# Reshaping a minibinder against a bacterial DUF2200 family protein

A cysteine, the only one in its chain, lies in a loop at the binding site of this target, a bacterial DUF2200 family protein. The helices that form most of the site present hydrophobic side chains among many lysines and arginines. The binder is a 74-residue minibinder of strands and helices.

Target sequence: MDRNGRIYDTAFADVYPLYVAKAERKGHTRAEVDTVITWLTGYDDARLADHLAARTSFRDFFAAAELNPRASLVTGVICGVRIEELDDELMQQIRRLDKLVDEVARGRAMSKVLREG

Starting design: SNVVEMEFFDEDTGETITIVVDVDGDEYVAQFYWLVNTAFGSDDDEEEEEEFEELYKKLLKELLKKVEEAKAAQ

The two are predicted to dock like this:
């Protein structure tokens, strides 16, 4: 069932401003959003900027990523789904990013957001 | 491609938020829910979740109206 293809083919650049807007509405910063993105994906700031400029899809964005070894510790409910119950790896990674941004917006300590135990 | 844009002024930040949806076929509703949740969603407590769901219903109604307008313009 390929009902998630529309999400996967979404340009990361179309969603990144929404992540930033959520965080800023709660008094947090673009820098904090960039921190969770780069933590999860292994990208540096220059590579992140390249993906934004190229309008890389979420599919290709995560395919090129070197996922943080602690990414699997990002669990729980986001957007009405429980991350650890998802059977598709790409959807899991998208929801992990969604979860990390939500935690930034909620003001969780960055060491806890990044699972630095 | 058949793209609908919805713009929202965020009074808290003073910025315009744009949600872009490709409305070919019927899979755009799931994409739209995800995008609205990304921009406005909260799971802090049951009351905020209910407020989000009411906002989503309003925005979905507006999206469907724009979809009909886009079809009429073809």
């Amino acid at each position: 069932m390929d009902r998630n293809g529309r999400i996967y083919d979404t340009a990361f650049a179309d969603v990144y401003p929404l992540y930033v807007a959520k965080a800023e509405r709660k008094g947090h910063t673009r820098a904090e959003v960039d921190t969770v993105i780069t933590w999860l994906t292994g990208y540096d700031d220059a590579r992140l900027a390249d993906h934004l400029a190229a309008r890389t899809s979420f599919r290709d964005f995560f395919a090129a990523a070197e996922l943080n070894p602690r990414a699997s510790l990002v669990t729980g409910v986001i957007c009405g789904v429980r991350i650890e119950e998802l059977d598709d790896e790409l959807m899991q990674q998208i929801r992990r990013l969604d979860k990390l941004v939500d935690e930034v917006a909620r003001g969780r300590a960055m060491s806890k957001v990044l699972r630095e135990g | 491609s058949n793209v609908v844009e919805m713009e929202f002024f965020d009074e808290d930040t003073g910025e315009t938020i744009t949600i872009v949806v490709d409305v070919d076929g019927d899979e755009y509703v799931a994409q739209f829910y995800w995008l609205v949740n990304t921009a406005f969603g909260s799971d802090d407590d049951e009351e905020e979740e209910e407020e989000f769901e009411e906002l989503y219903k309003k925005l979905l109604k507006e999206l469907l109206k724009k979809v009909e307008e886009a079809k009429a313009a073809q």

Nothing here is measured: every structure and outcome is computed. Each step mutates the working design, the best binder so far, and is judged against it. Target residues are identified as such; all others belong to the binder.

## Step 1: N37→H

The N37→H variant is predicted to bind the target better than the starting design. In the first helix, either residue rests against target C79 and forms a backbone hydrogen bond to target K22, so the local contacts do not explain the gain. Elsewhere, D43 acquires a hydrogen bond to the backbone of target C79, while D44 loses its salt bridge to target K26. H37 is carried forward.

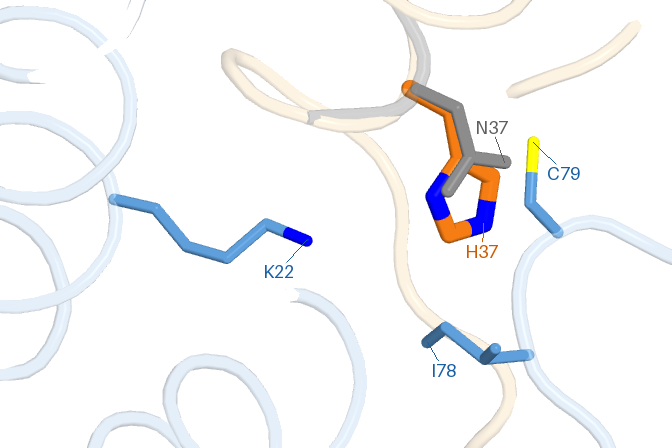
N37→H beside target K22, I78 and C79, with the old side chain gray, the new one orange and target residues blue. In every panel, a dashed line is a polar contact in that particular model; the discussion ignores those that don't recur across predictions.

## Step 2: I19→M, L35→G and D44→L

According to the prediction, I19→M, L35→G and D44→L make the binder far worse at holding the target. No reliable complex emerges. In the working design, I19 on the second strand and L35 on the first helix both meet target L18, L35 also reaches target V15, and loop residue D44 pairs with target R106. Lost packing or lost charge could be responsible, and the mutations are discarded.

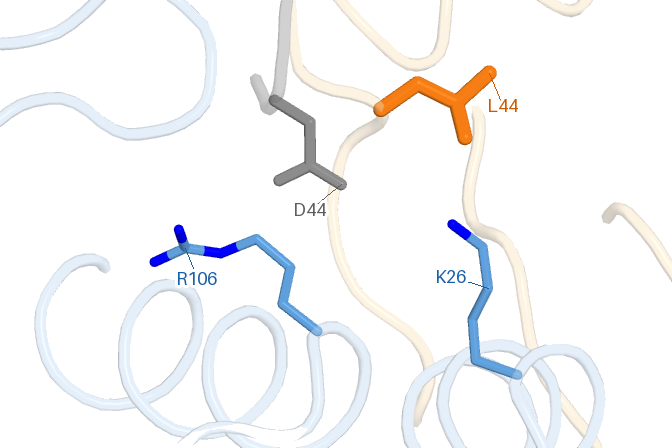
D44→L with target K26 and R106, the variant overlaid on the earlier design's pose.

## Step 3: T13→I, A30→E and W34→D

T13→I, A30→E and W34→D, compared with the working design, are predicted to enhance affinity. Loop residue T13 has no lasting contact, whereas I13 lies against target A21, E24 and R25. In the first helix, A30 only grazes target I7, but E30 meets target M1 and forms a salt bridge with target R3.

Replacing W34 gives up packing against target I7, T10, V15, F58 and I94, and a hydrogen bond to target D98. D34 instead pairs with target R95 and hydrogen-bonds to the backbone of target D2, despite their like charges. T38 leaves target L18 and gains a backbone hydrogen bond to target K22, while D43 adds one to the backbone of target G80. The new contacts apparently outweigh the lost ones, though no mutation can be credited alone. All three are kept.

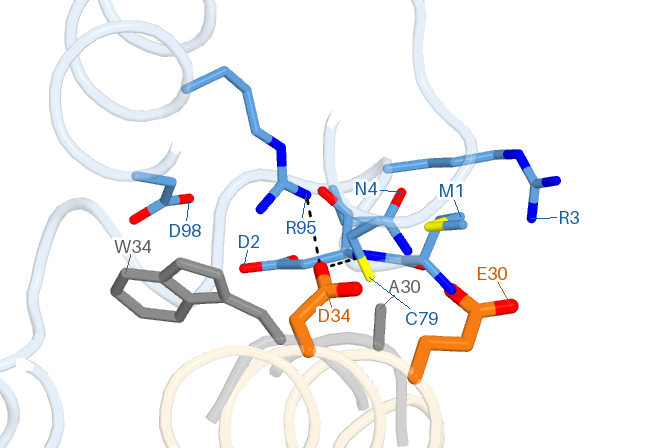
W34→D and A30→E with target M1, D2, R3, R95 and D98.

## Step 4: E15→D, E30→G and Q31→Y

In the E15→D, E30→G and Q31→Y variant, the modelled interaction is roughly preserved. On the second strand, D15 avoids the like charge of target E24. G30 trades the salt bridge with target R3 for a main-chain hydrogen bond with target M1. Y31 retains the glutamine's contacts with target R6 and T10 and adds target D2 and I7, while D22 and S42 gain polar contacts with target R6 and D102, respectively. Gains and losses may cancel, and the working design stands.

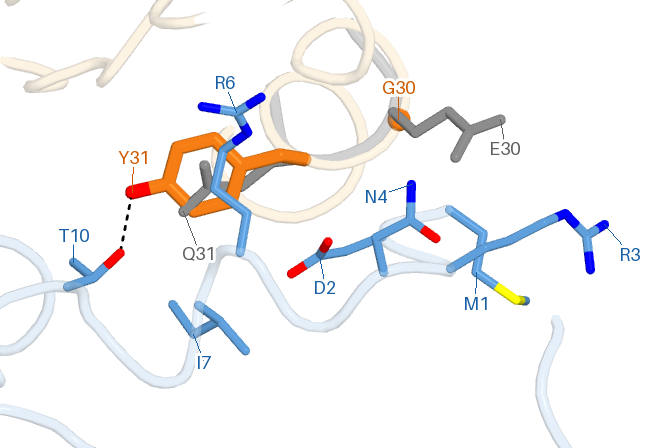
Q31→Y and E30→G with target M1, D2, R3, R6, I7 and T10.

## Step 5: A39→I

Versus the working design, the A39→I variant is predicted to be much the weaker binder. A39, in the first helix, touches target L18 and hydrogen-bonds through its backbone to target R25. Isoleucine keeps the packing but loses the bond. Although D12 now forms a salt bridge with target R25, I19 parts from target L18 and Y33 from target C79. The branched side chain probably does not fit, and alanine stays.

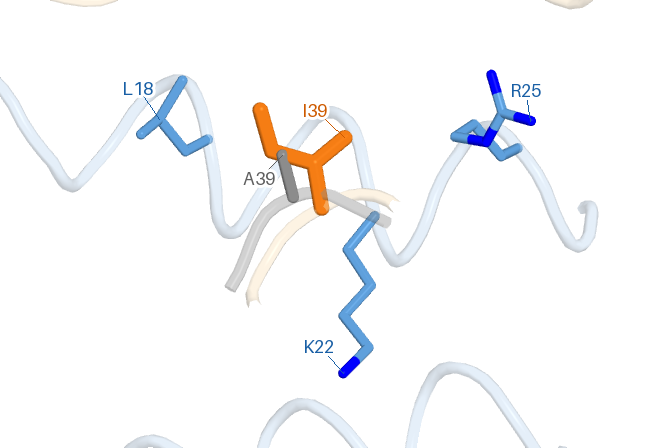
A39→I with target L18, K22 and R25.

## Step 6: D10→A, D34→A and T38→N

D10→A, D34→A and T38→N are expected to strongly disfavor complex formation, and the variant cannot be placed reliably. The alanines remove the carboxylates that link D10, on the first strand, to target R25 and D34 to target R95. Asparagine also lacks the methyl group of T38, a residue that sits against target Y19. Any of these losses may matter, and none of the mutations is retained.

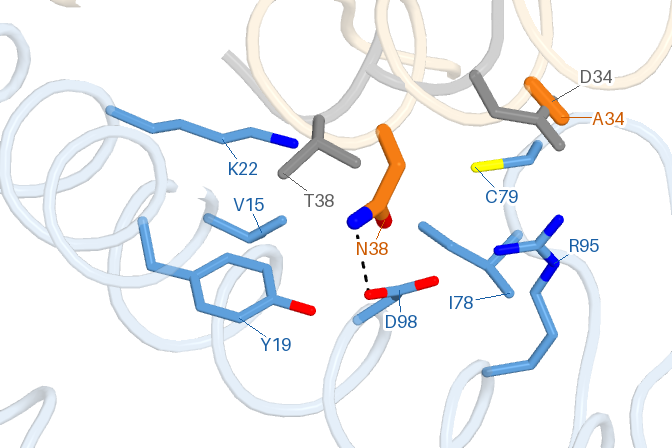
T38→N and D34→A with target V15, Y19, K22, R95 and D98.

## Step 7: D22→N

The D22→N variant is computed to be about as good a binder as the working design. This second-strand position hydrogen-bonds to target R6 through its backbone in both cases, which plausibly makes the charge dispensable. D22 remains.

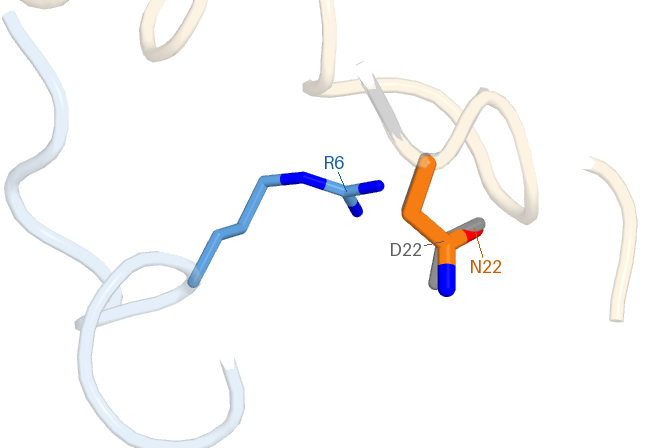
D22→N with target R6.

## Step 8: D10→N, I19→S and Y33→F

According to the prediction, D10→N, I19→S and Y33→F leave the binder far less able to hold the target. With no trustworthy pose, only the old contacts offer clues. N10 lacks the charge that pairs with target R25, S19 offers little nonpolar surface to target L18, and F33 removes a hydroxyl from the helix residue that meets target C79. Their effects cannot be separated, and all are dropped.

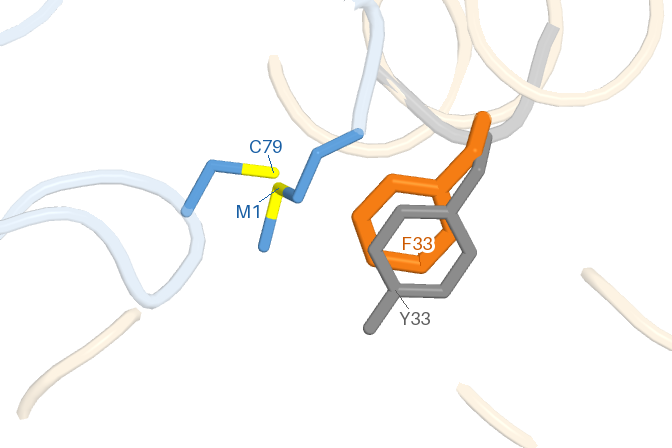
Y33→F with target M1 and C79, the variant overlaid on the earlier design's pose.

## Step 9: I17→A, L35→A and D44→L

I17→A, L35→A and D44→L, compared with the working design, are predicted to reduce affinity sharply. Again no dependable complex appears. The alanines shorten side chains that cover target A21, from the second strand, and target L18, from the first helix, while L44 cannot form a salt bridge with target R106. Packing and charge pairing probably both suffer, and the variant is set aside.

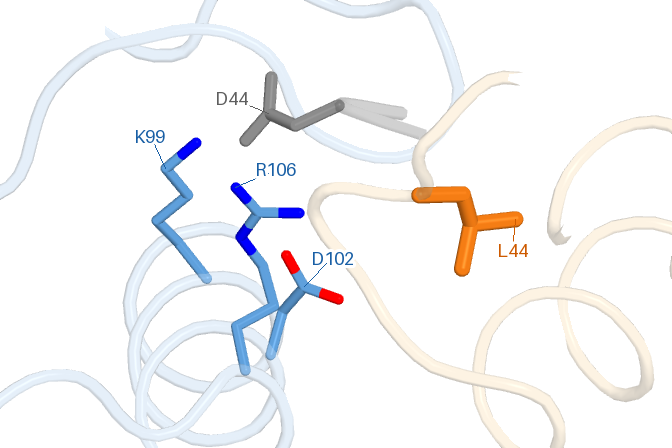
D44→L with target K99, D102 and R106, the variant overlaid on the earlier design's pose.

## Step 10: I19→F, E27→G and D44→E

In the I19→F, E27→G and D44→E variant, the predicted interaction is strengthened. F19 keeps the contact with target L18, and loop position 27 only brushes the target before and after. D44 pairs with target R106 but lies near the like charge of target D102. The longer E44 keeps that pairing, escapes the like charge and adds a salt bridge to target K99.

New hydrogen bonds also join Q31 and the D26 backbone to target R6, and S42 to target D102. The glutamate's reach is a plausible contributor, although it is not tested alone. All three mutations enter the working design.

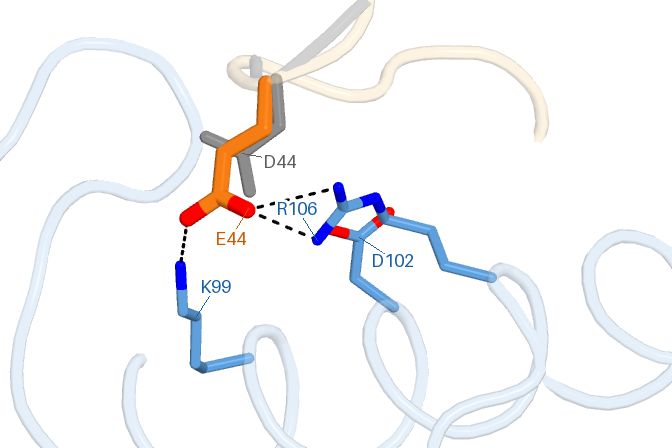
D44→E with target K99, D102 and R106.

## Step 11: T38→W, F40→E and E48→Y

Versus the working design, the T38→W, F40→E and E48→Y variant is expected to be a far weaker binder, and its placement is unresolved. Tryptophan may be too large where T38 meets target Y19 and K22. E40 removes the ring that lies against target R25, and Y48, in the second helix, removes the charge paired with target K26. None is carried forward.

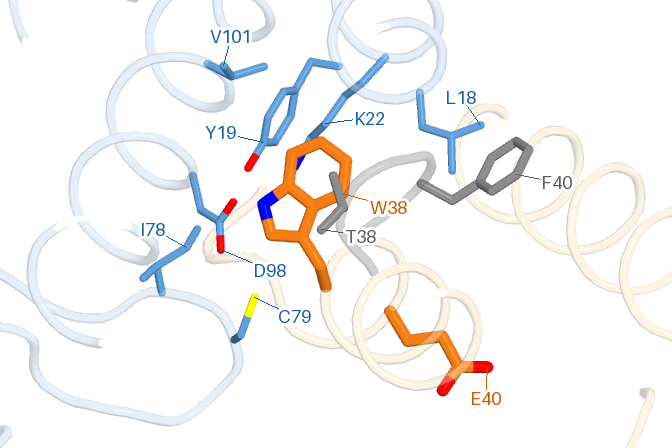
T38→W and F40→E with target L18, Y19, K22, I78 and C79.

## Step 12: I13→V, Y33→F and E44→Q

In the model, I13→V, Y33→F and E44→Q disfavor complex formation. The shorter V13 retains target E24 and R25 but no longer reaches target A21, while F33 still meets target C79. Neutral Q44 rests against target R106 without the salt bridges to it and to target K99. The hydrogen bonds from T38 to target K22 and from S42 to target D102 also disappear, as does the contact of D43 with target V77. Lost charge pairing may explain part of the decline, and the working design is unchanged.

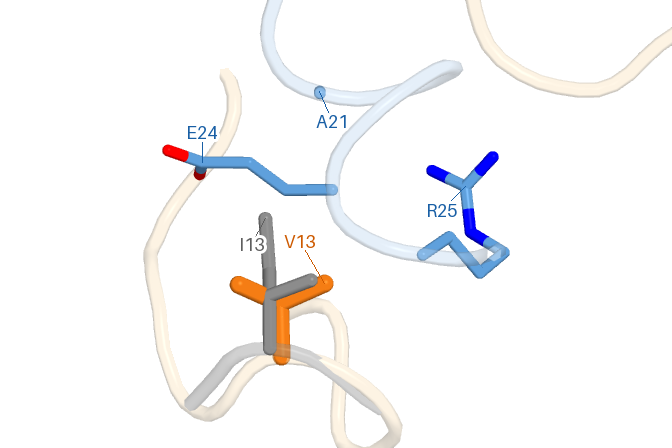
I13→V with target A21, E24 and R25.

## Step 13: D12→E

The D12→E variant is predicted to bind about as well as the working design. Either acidic residue leans on target R25 from its loop, so the extra methylene seems to add nothing. D12 is kept.

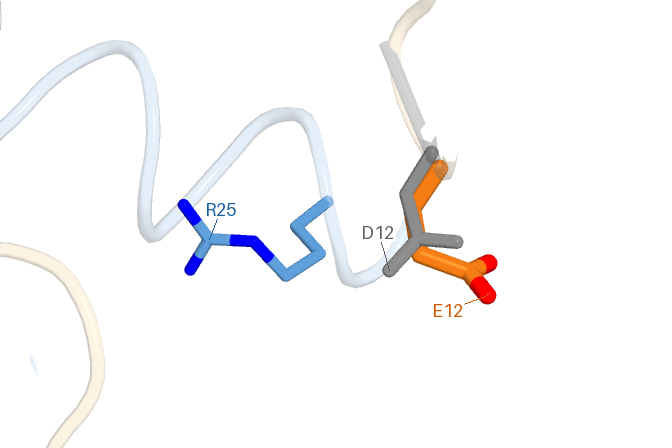
D12→E with target R25.

## Step 14: I13→H, L35→Q and E44→D

According to the prediction, I13→H, L35→Q and E44→D greatly loosen the binder's hold. H13 hydrogen-bonds to the backbone of target R25 but gives up target A21 and E24. Q35 still touches target L18, now with a polar side chain that probably suits it poorly. D44 forms salt bridges with target K99 and R108 but again approaches the like charge of target D102. Among other shifts, H37 loses its backbone hydrogen bond to target K22. The variant is discarded.

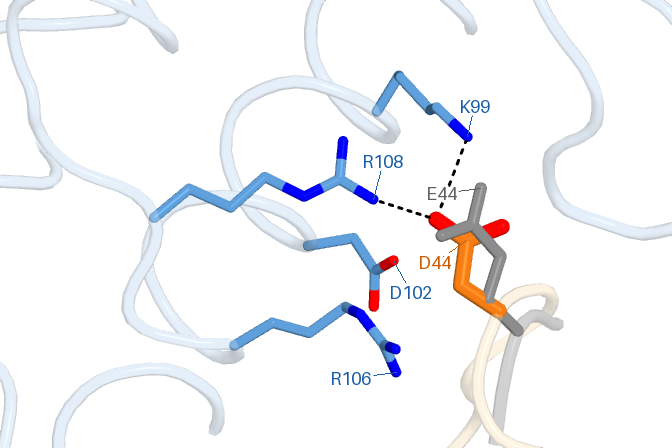
E44→D with target K99, D102, R106 and R108.

## Step 15: I13→W, G41→H and D43→L

I13→W, G41→H and D43→L, compared with the working design, are predicted to reduce affinity greatly. W13 touches only target R25, while loop residue H41 preserves the glycine's backbone hydrogen bond to target K22. D43 nestles against target V77, I78 and C79 and hydrogen-bonds to the backbone of target C79 and G80, whereas leucine merely skims target V77 and D102. E44 also loses its salt bridge to target K99. Release of the target's cysteine loop is a likely contributor, and the mutations are dropped.

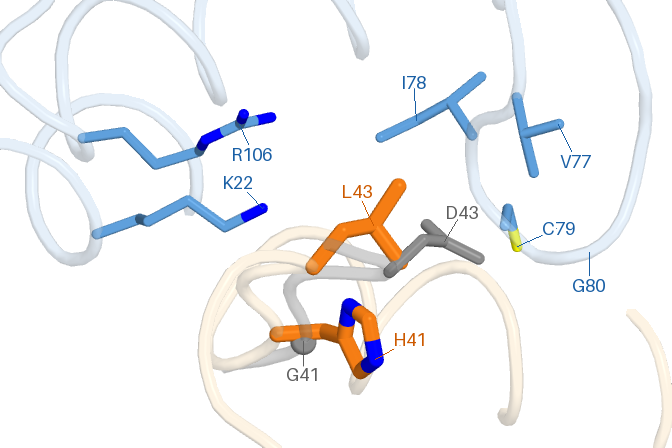
D43→L and G41→H with target K22, V77, I78, C79, G80 and R106.

## Step 16: D24→W, G41→L and E48→Y

In the D24→W, G41→L and E48→Y variant, the computed interaction is greatly weakened. Loop residues W24 and L41 keep their backbone hydrogen bonds to target R6 and K22, respectively. Y48 loses the salt bridge to target K26, although D45 takes it up. D34 gains contacts with target M1 and D2, but Y33 parts from target C79, D43 leaves target V77, and H37 loses its hydrogen bond to target K22. Replacing glycine may distort the binder's loop, though that is not tested separately. The working design stands.

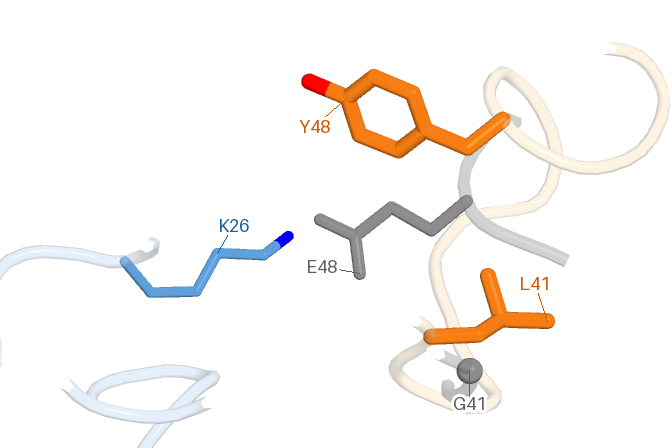
G41→L and E48→Y with target K26.

## The final design and what the target asks of a binder

The best design comes from step 10 and carries T13→I, I19→F, E27→G, A30→E, W34→D, N37→H and D44→E. It is predicted to bind far better than the starting design, and its interface is modelled with confidence.

Final design: SNVVEMEFFDEDIGETITFVVDVDGDGYVEQFYDLVHTAFGSDEDEEEEEEFEELYKKLLKELLKKVEEAKAAQ

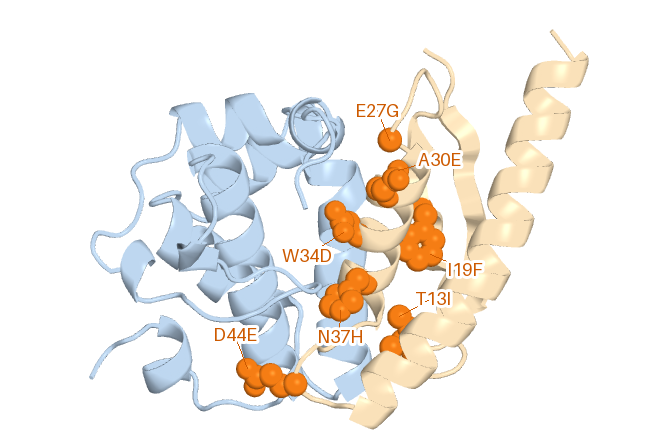
The final complex, with the target pale blue, the binder pale orange and side chains that differ from the start as orange spheres.

The predictions favor hydrophobic side chains over the target helix bearing L18 and A21, supplied by I13, I17, F19 and L35. Around them they favor acids facing the target's basic residues: D10 at target R25, E30 at target R3, D34 at target R95, E44 at target K99 and R106, and E48 at target K26. The target's cysteine loop is held by Y33, by H37, which is preferred to asparagine, and by D43, whose carboxylate suits the loop's backbone.

The clearest thing to avoid is bulk at position 39, where isoleucine alone causes a large predicted loss. Variants that enlarge T38 or G41, make position 35 small or polar, or neutralize positions 10, 43, 44 or 48 also fare worse, although that evidence comes only from combined mutations. Conservative changes at positions 12 and 22 are predicted to make little difference.